Minibinder mutants against the RIM15 response regulatory domain

The surface covered by the binder lay across two helices and the neighbouring loops of the response regulatory domain of RIM15, a serine/threonine-protein kinase from Saccharomyces cerevisiae. It combined exposed aliphatic side chains with acidic and uncharged polar ones. All structures here were computed, and so was every verdict on whether binding rose, fell or stayed level.

Target sequence: DVLVCEPIPIHRYRVTKDLENLGCTVVSVGAGDELVSRATSGVSFDLIMTALKLPKLGAIDIVQLLKQTNGANSTTPIVAITNYFQEAATSRVFDDVLEKPVKLDELKKLVAKYA

Starting binder: MSEEEKEKEELKRSLVRSVVLAMLNAGNLSKKQKKIVRRAGEAILEGESDKKVKEIVKDLPENLQKAFKILKRIVDKID

Predicted starting complex, target first:
């Protein structure tokens, strides 16, 4: 199971379809509160992927929060997908960072590594 | 309240509820610690100061103290 948080609907759709074609079961959401809700629901994901800039809530803070709660996803690998590679990388909260646009080859490697 | 203000309050409540429930369901928390977790969530939604929230959670495991500090920061940014 993969959780995807991507506010841009076309990007969310493409990542979701690519992951499904790679054999993943995907839950996708468009906002940070939905990311938190799904990640704290008691369902353990194999991988969480999130855009950095989310409406009203910053992904960096959310990731820091999730890692501190002892919940089902406190140790789940969390990967940023972003146009802001350096900001995501220097935050040191993500297990990996991919630049947009996400290429299928990069996504395949990510799934093989974590999922 | 305006529609925007109503949406912000619903977001705050949803966020805090989700995180508090995750802590309560995940953990080896004592009955006393569970009361603290619930009280901390209420304090954040009531708009209590950082200092007050820090005092409320001082007896929780350190990772949960950090979690409430981060949660309060997130909630405060919503306004």
């Amino acid at each position: 199971d993969v959780l995807v948080c991507e506010p841009i609907p076309i990007h969310r759709y493409r990542v979701t379809k690519d992951l499904e074609n790679l054999g993943c079961t995907v839950v996708s959401v468009g906002a940070g509160d939905e990311l938190v809700s799904r990640a704290t629901s008691g369902v353990s994901f194999d991988l969480i992927m999130t855009a950095l800039k989310l409406p009203k809530l910053g992904a960096i803070d959310i990731v820091q929060l999730l890692k501190q709660t002892n919940g089902a996803n406190s140790t789940t690998p969390i990967v940023a997908i972003t146009n802001y590679f350096q900001e995501a990388a220097t935050s040191r909260v993500f297990d990996d960072v991919l630049e947009k646009p996400v290429k299928l080859d990069e996504l395949k490697k990510l799934v093989a590594k974590y999922a | 309240m305006s529609e925007e203000e109503k949406e912000k309050e619903e977001l705050k409540r949803s966020l805090v509820r989700s995180v508090v429930l995750a802590m309560l369901n995940a953990g080896n928390l004592s009955k006393k610690q569970k009361k603290i977790v619930r009280r901390a969530g209420e304090a954040i939604l009531e708009g209590e100061s950082d200092k007050k929230v820090k005092e409320i959670v001082k007896d929780l495991p350190e990772n949960l103290q950090k979690a409430f500090k981060i949660l309060k920061r997130i909630v405060d940014k919503i306004d």

The 79-residue minibinder met this surface with its first and fourth helices. Each mutant was built on the best design so far, called the template, and compared with it. All mutations were in the binder.

The takeaway for Leu15 to Gln with Met23 to Ala was that predicted binding deteriorated. In the first helix, Leu15 had rested on target Val36, while Gln15 touched target Asp33, Val36 and Leu57. Position 23 only grazed target Thr69 either way, and binder Leu71 lost contact with target Leu65. A polar amide among greasy side chains may have been the cost, though the mutations were not separated.

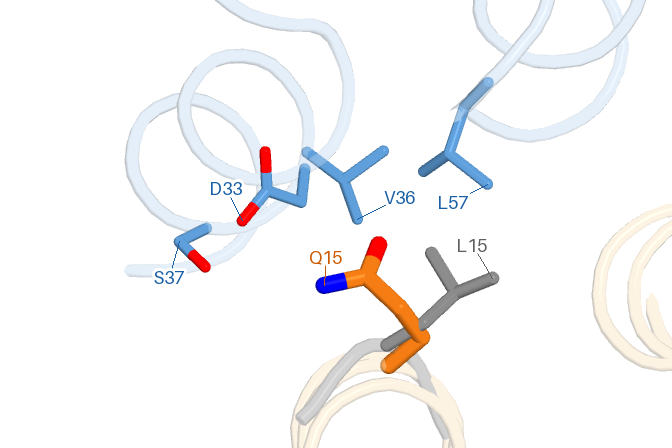
Leu15 to Gln, with the old side chain in gray, the new one in orange and target Asp33, Val36, Ser37 and Leu57 in blue. Dashes in these pictures mark polar contacts in a single prediction; the text follows the consensus of the predictions, so the two can differ.

The outcome of Glu46 to Ala was no real change in computed binding. Neither side chain at this second-helix position made lasting contact with the target, which probably explained the indifference. The starting design remained the template.

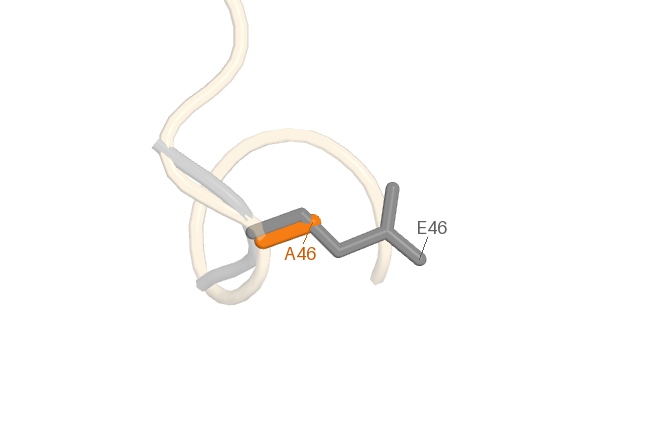
Glu46 to Ala, with no target residue near enough to be drawn.

With Ala67 to Lys, the binder was expected to hold the target less strongly. Both residues lay against target Gln68 from the fourth helix. Binder Ser14 gained a hydrogen bond to target Asp33, but binder Val19 left target Leu65, binder Ala26 left target Asn70, and binder Asn63 lost its bond to the target's Gln68 backbone. The long lysine seemed to shift the binder where alanine had allowed a close approach.

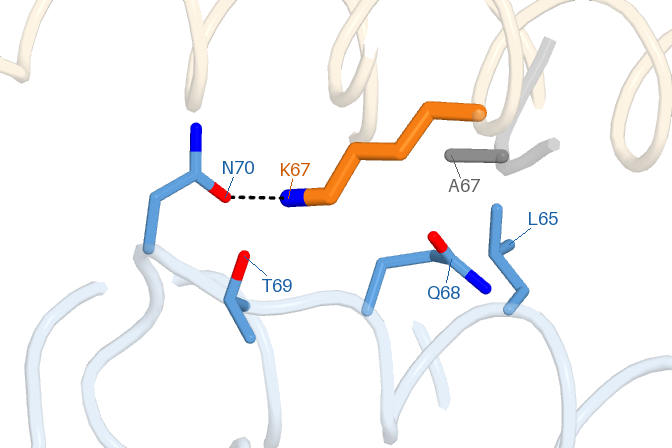
Ala67 to Lys beside target Leu65, Gln68, Thr69 and Asn70.

For Leu15 to Gln with Leu71 to Pro, predicted binding deteriorated sharply. The leucines had covered target Val36 and Leu65, respectively, and the mutant could not be placed reliably on the target. Proline lacks the backbone NH that a helix needs, so it may have distorted the fourth helix in addition to the loss of both leucines.

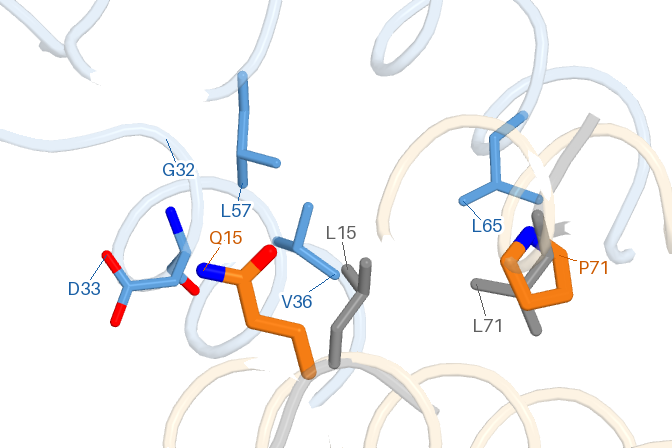
Leu15 to Gln and Leu71 to Pro, laid onto the template's pose near target Asp33, Val36, Leu57 and Leu65.

Asn63 to Lys with Ile74 to Asp resulted in a large loss of modelled binding. In the fourth helix, Asn63 had hydrogen-bonded to the target's Gln68 backbone and Asn70, and Ile74 had leaned on target Asp61. No dependable binding arrangement emerged for this mutant. Repulsion between the new aspartate and target Asp61 was one plausible cause.

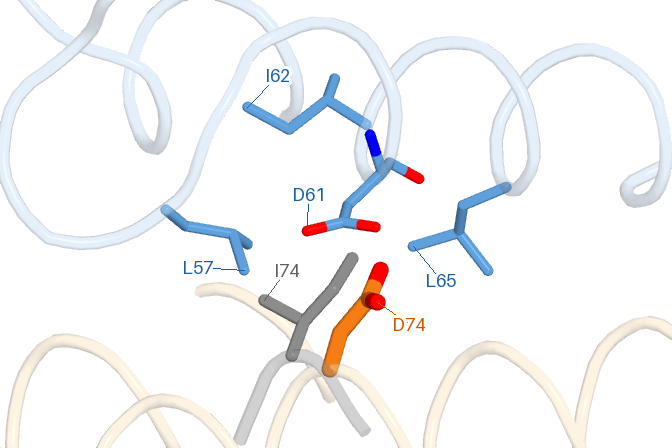
Ile74 to Asp near target Leu57, Asp61, Ile62 and Leu65.

A binder carrying Leu64 to Met and Leu71 to Gln was predicted to bind less strongly. Met64 touched target Asn70 instead of Thr69, and Gln71 only brushed target Leu65, against which leucine had packed. Weaker cover of that hydrophobic side chain could have contributed.

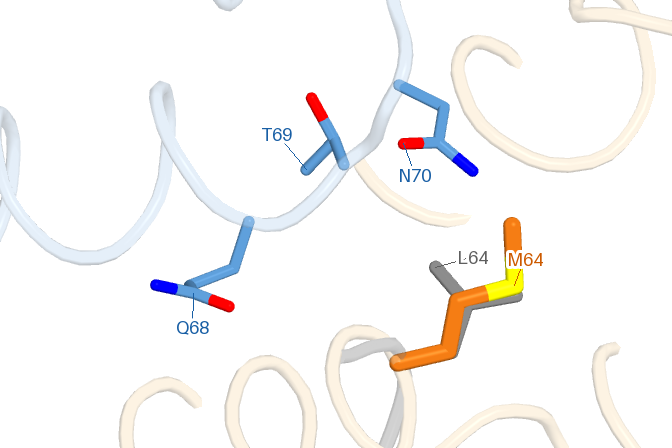
Leu64 to Met beside target Gln68, Thr69 and Asn70.

The takeaway for Val19 to Tyr was weaker predicted binding. From the first helix, valine had contacted target Leu65. Tyrosine reached the target's Val36, Thr40, Leu65 and Leu66 and hydrogen-bonded to its Ile62 backbone. The added contacts did not explain the decline, though the ring may have been too bulky or its hydroxyl costly to bury.

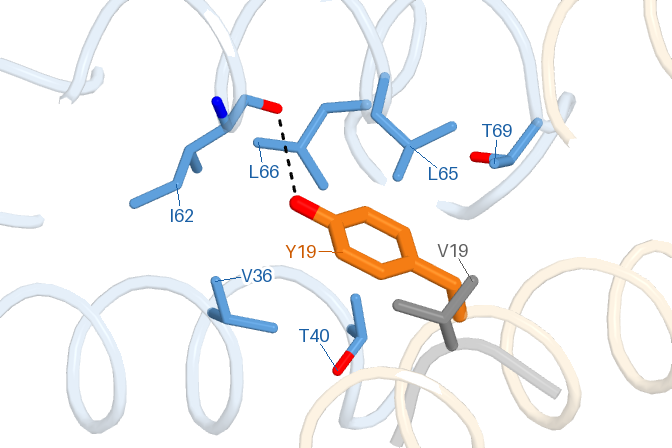
Val19 to Tyr among target Val36, Thr40, Ile62, Leu65, Leu66 and Thr69.

The outcome of Leu15 to Asn with Leu64 to Ile was a steep fall in computed binding. Asn15 scarcely reached target Val36 and its neighbours, and Ile64 scarcely reached target Thr69. A short polar residue and a branch nearer the backbone apparently loosened the packing of both helices at once.

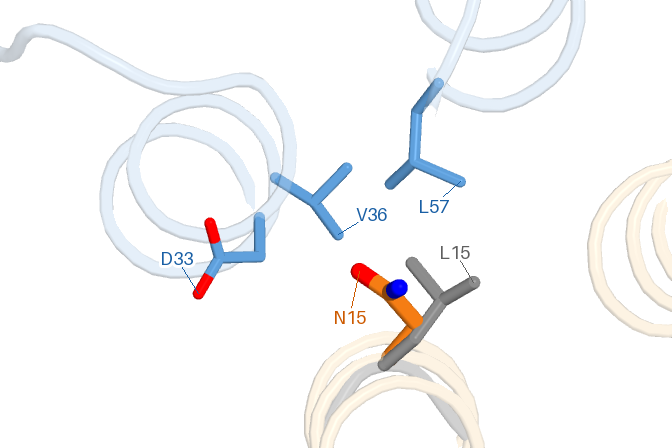
Leu15 to Asn near target Asp33, Val36 and Leu57.

Given Asn63 to Thr and Arg73 to Tyr, the binder was expected to bind much less strongly. Thr63 lacked the asparagine's hydrogen bonds, and binder Ala26 came away from target Asn70. Arg73, in the fourth helix, had formed a salt bridge with target Asp61 and a hydrogen bond with target Gln64, whereas tyrosine merely lay against that aspartate. The missing charge pair may have mattered, but it was not tested alone.

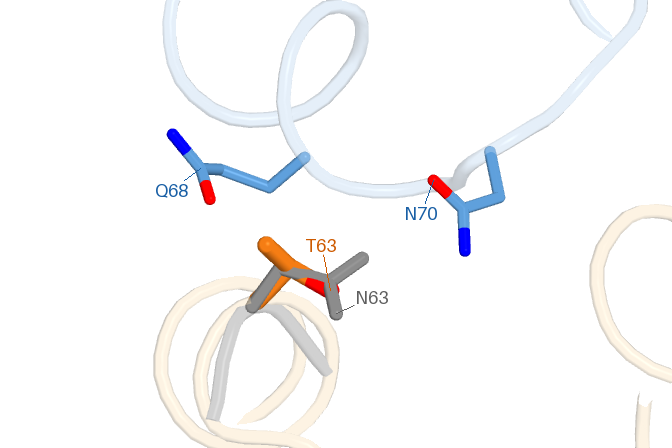
Asn63 to Thr beside target Gln68 and Asn70.

For Leu11 to Val with Ala67 to Asn, predicted binding deteriorated greatly. Val11, in the first helix, kept the contact with target Asp33. Asn67 added packing on target Leu65 and hydrogen bonds to the target's Gln68 backbone and Thr69, but binder Asn63 lost its own bonds and binder Ala26 left target Asn70. As with lysine, a larger residue at 67 appeared to unsettle its surroundings.

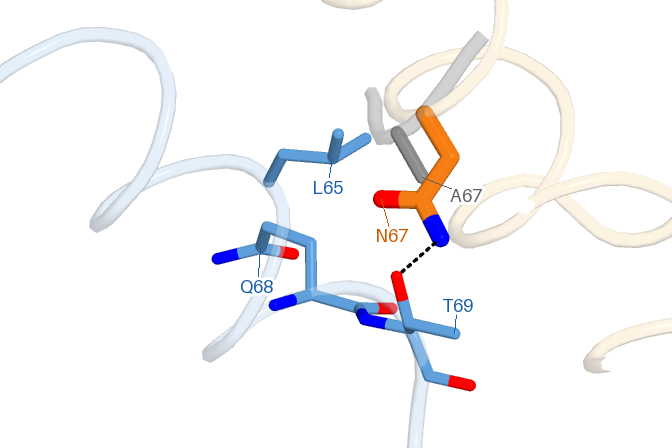
Ala67 to Asn beside target Leu65, Gln68 and Thr69.

Leu71 to Asn produced a loss of modelled binding. The shorter, polar side chain made only glancing contact with target Leu65, and a new contact between binder Ser18 and target Thr40 did not compensate. This single mutation suggested that leucine-on-leucine packing was valuable in itself.

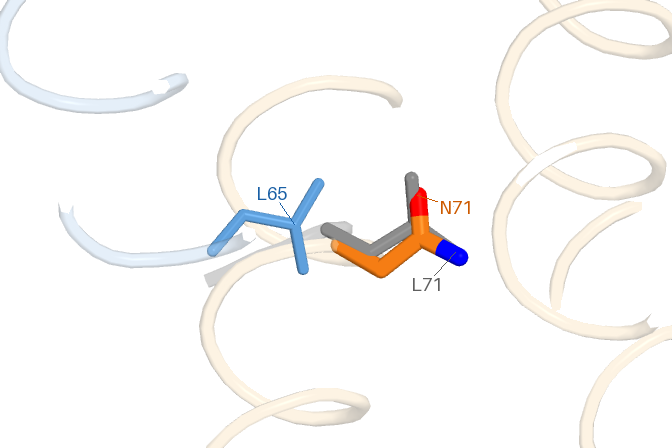
Leu71 to Asn opposite target Leu65.

With Met23 to Ser and Ile70 to Gln, the binder was predicted to bind about as strongly. Ser23 gave up a marginal touch on target Thr69. In the fourth helix, Ile70 had packed against target Gln64 and Leu65. Gln70 still met that leucine and hydrogen-bonded to the target's Gln64 and Asp61 backbone, perhaps offsetting contacts lost around target Thr69 and Asn70. The template was kept.

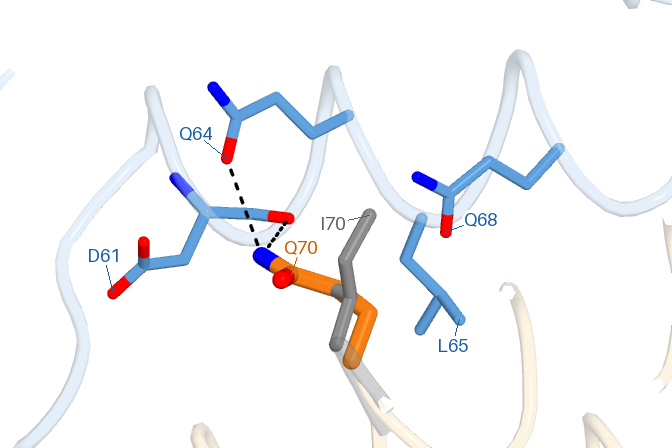
Ile70 to Gln beside target Asp61, Gln64, Leu65 and Gln68.

The takeaway for Leu11 to Phe with Ile70 to Phe was far weaker predicted binding. Phe11 spread from target Asp33 to Gly32, Lys56 and Leu57, while Phe70 added target Asp61 and Gln68. Binder Glu7 gained a salt bridge to target Lys56, but binder Asn63 lost its hydrogen bonds and binder Ala26 its contact. The rings may have tilted the binder away from the target's Asn70 loop.

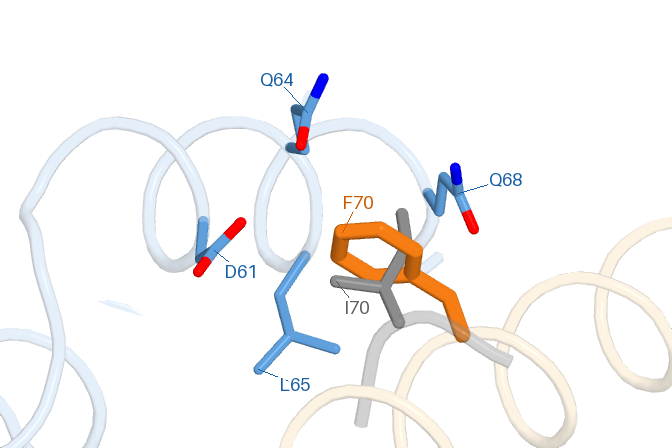
Ile70 to Phe beside target Asp61, Gln64, Leu65 and Gln68.

The outcome of Val19 to Leu with Ala22 to Met was essentially unchanged computed binding. Leu19 stayed on target Leu65, and Met22, also in the first helix, extended from target Thr40 to Thr69. Gains near target Leu57 seemed to balance losses around target Asn70, and the starting design was still the template.

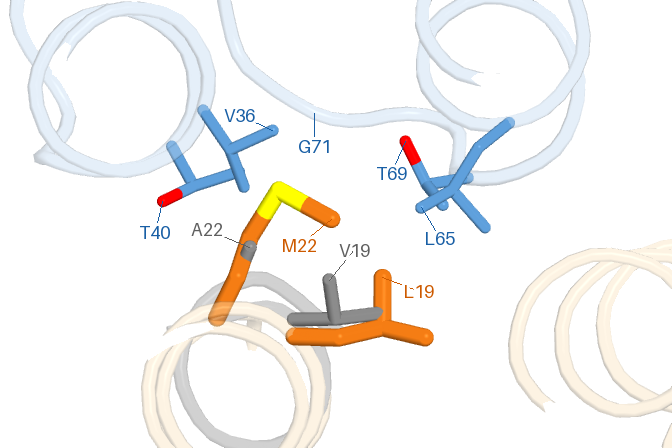
Val19 to Leu and Ala22 to Met near target Val36, Thr40, Leu65 and Thr69.

With Met1 to Ser and Ala22 to Asn, the binder was expected to bind more strongly. Position 1, at the amino terminus, had no stable target contact before or after. Asn22 kept the packing on target Thr40 and added a hydrogen bond to target Thr69. An amide plausibly suited these hydroxyl-bearing residues, although neither mutation was tried alone. This mutant became the template.

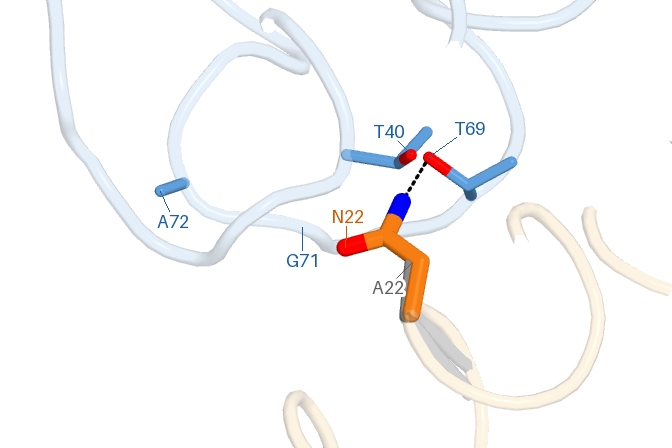
Ala22 to Asn near target Thr40, Thr69, Gly71 and Ala72.

For Asn22 to Ser with Leu71 to Trp, predicted binding dropped heavily. Ser22 still touched target Thr40 but no longer bonded to target Thr69. Trp71 remained on target Leu65, though its large ring may have fitted poorly. The share of each mutation was unresolved.

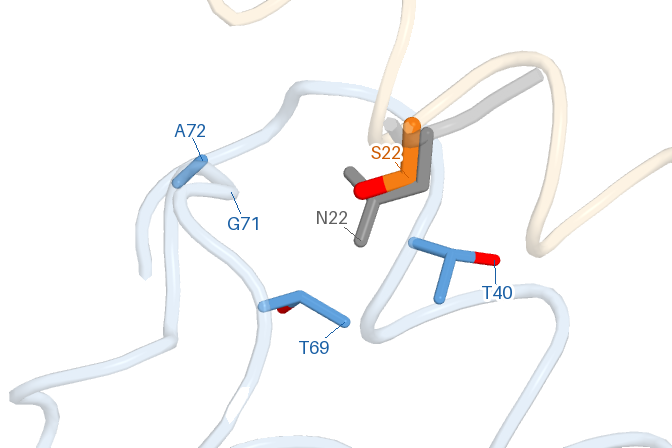
Asn22 to Ser near target Thr40, Thr69, Gly71 and Ala72.

Ser18 to Gln brought a gain in modelled binding. From the first helix, serine had only skimmed target Val36, Ser37 and Thr40. Glutamine packed against target Ser37 and hydrogen-bonded to its backbone, so the longer side chain apparently bridged a gap. The mutation joined Ser1 and Asn22 in the template.

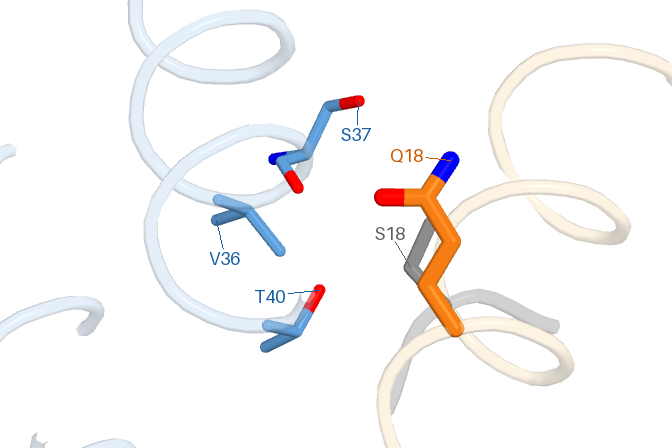
Ser18 to Gln beside target Val36, Ser37 and Thr40.

Carrying Asn63 to Ser, the binder was predicted to bind about as strongly. Ser63 dropped the hydrogen bonds to target Gln68 and Asn70. Binder Asn22 switched its bond from target Thr69 to the Thr40 backbone, and the backbone of binder Met23 bonded to target Asn70. These replacements may have compensated, implying that Asn63 was dispensable here. The template was unchanged.

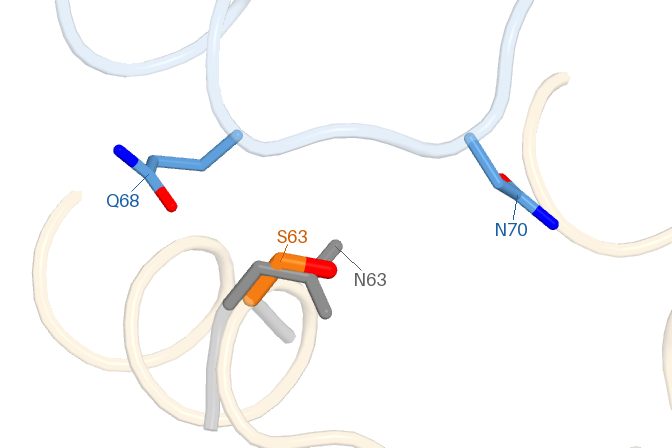
Asn63 to Ser beside target Gln68 and Asn70.

The takeaway for Met23 to Ile with Ile74 to Met was that predicted binding improved. Ile23 kept the contact that methionine made with target Thr69 in this template. Ile74 had touched only target Asp61, whereas Met74 also reached target Leu57, Ile62 and Leu65. Binder Leu11 gained target Leu57 as well. Flexible methionine may have filled this hydrophobic patch better, but the mutations were only tested together. Both were kept.

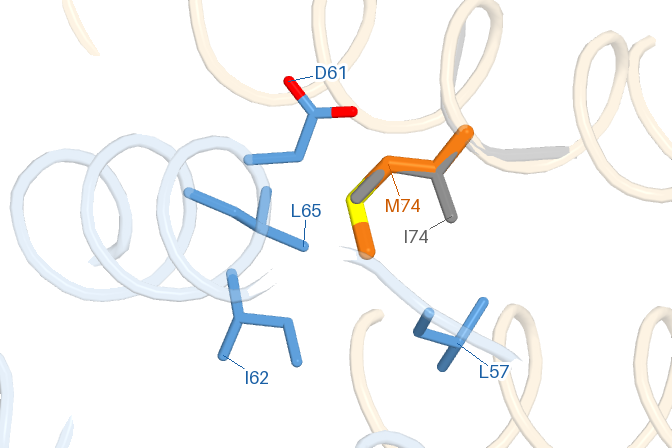
Ile74 to Met among target Leu57, Asp61, Ile62 and Leu65.

That mutant was the best overall, with a confidently modelled interface and far better predicted binding than the start. It carried Met1 to Ser, Ser18 to Gln, Ala22 to Asn, Met23 to Ile and Ile74 to Met.

Final binder: SSEEEKEKEELKRSLVRQVVLNILNAGNLSKKQKKIVRRAGEAILEGESDKKVKEIVKDLPENLQKAFKILKRMVDKID

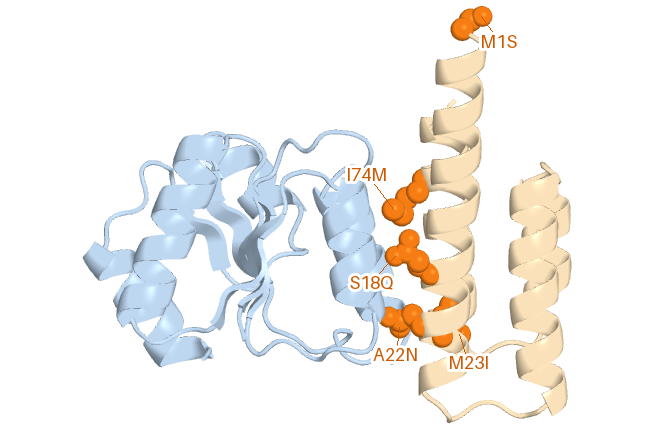
The final complex, with the target in pale blue, the binder in pale orange and side chains that differ from the start as orange spheres.

The predictions favored medium-sized, nonaromatic hydrophobic side chains over target Val36, Leu57, Ile62 and Leu65: leucine at binder positions 15 and 71, valine or leucine at 19, and methionine at 74. Binder Leu11, Ile23, Leu64 and Ile78 extended that packing, and a small alanine was preferred at 67. Around the edge, the favored designs had amides at 18 and 22, reaching target Ser37 and Thr69, and kept binder Arg73 and Lys77 paired with target Asp61. Binder positions 46, 63 and 70 tolerated alanine, serine and glutamine, respectively.

The predictions argued against polar residues at binder positions 15 and 71, larger residues at 67, aromatic rings at 11, 19, 70, 71 or 73, an acid facing target Asp61, and proline in the fourth helix. Much of that evidence came from paired mutations, and the clearest single cases were at 19, 67 and 71. Extra contacts alone did not ensure better predicted binding, and the gains came where new ones were added with the existing interface left in place.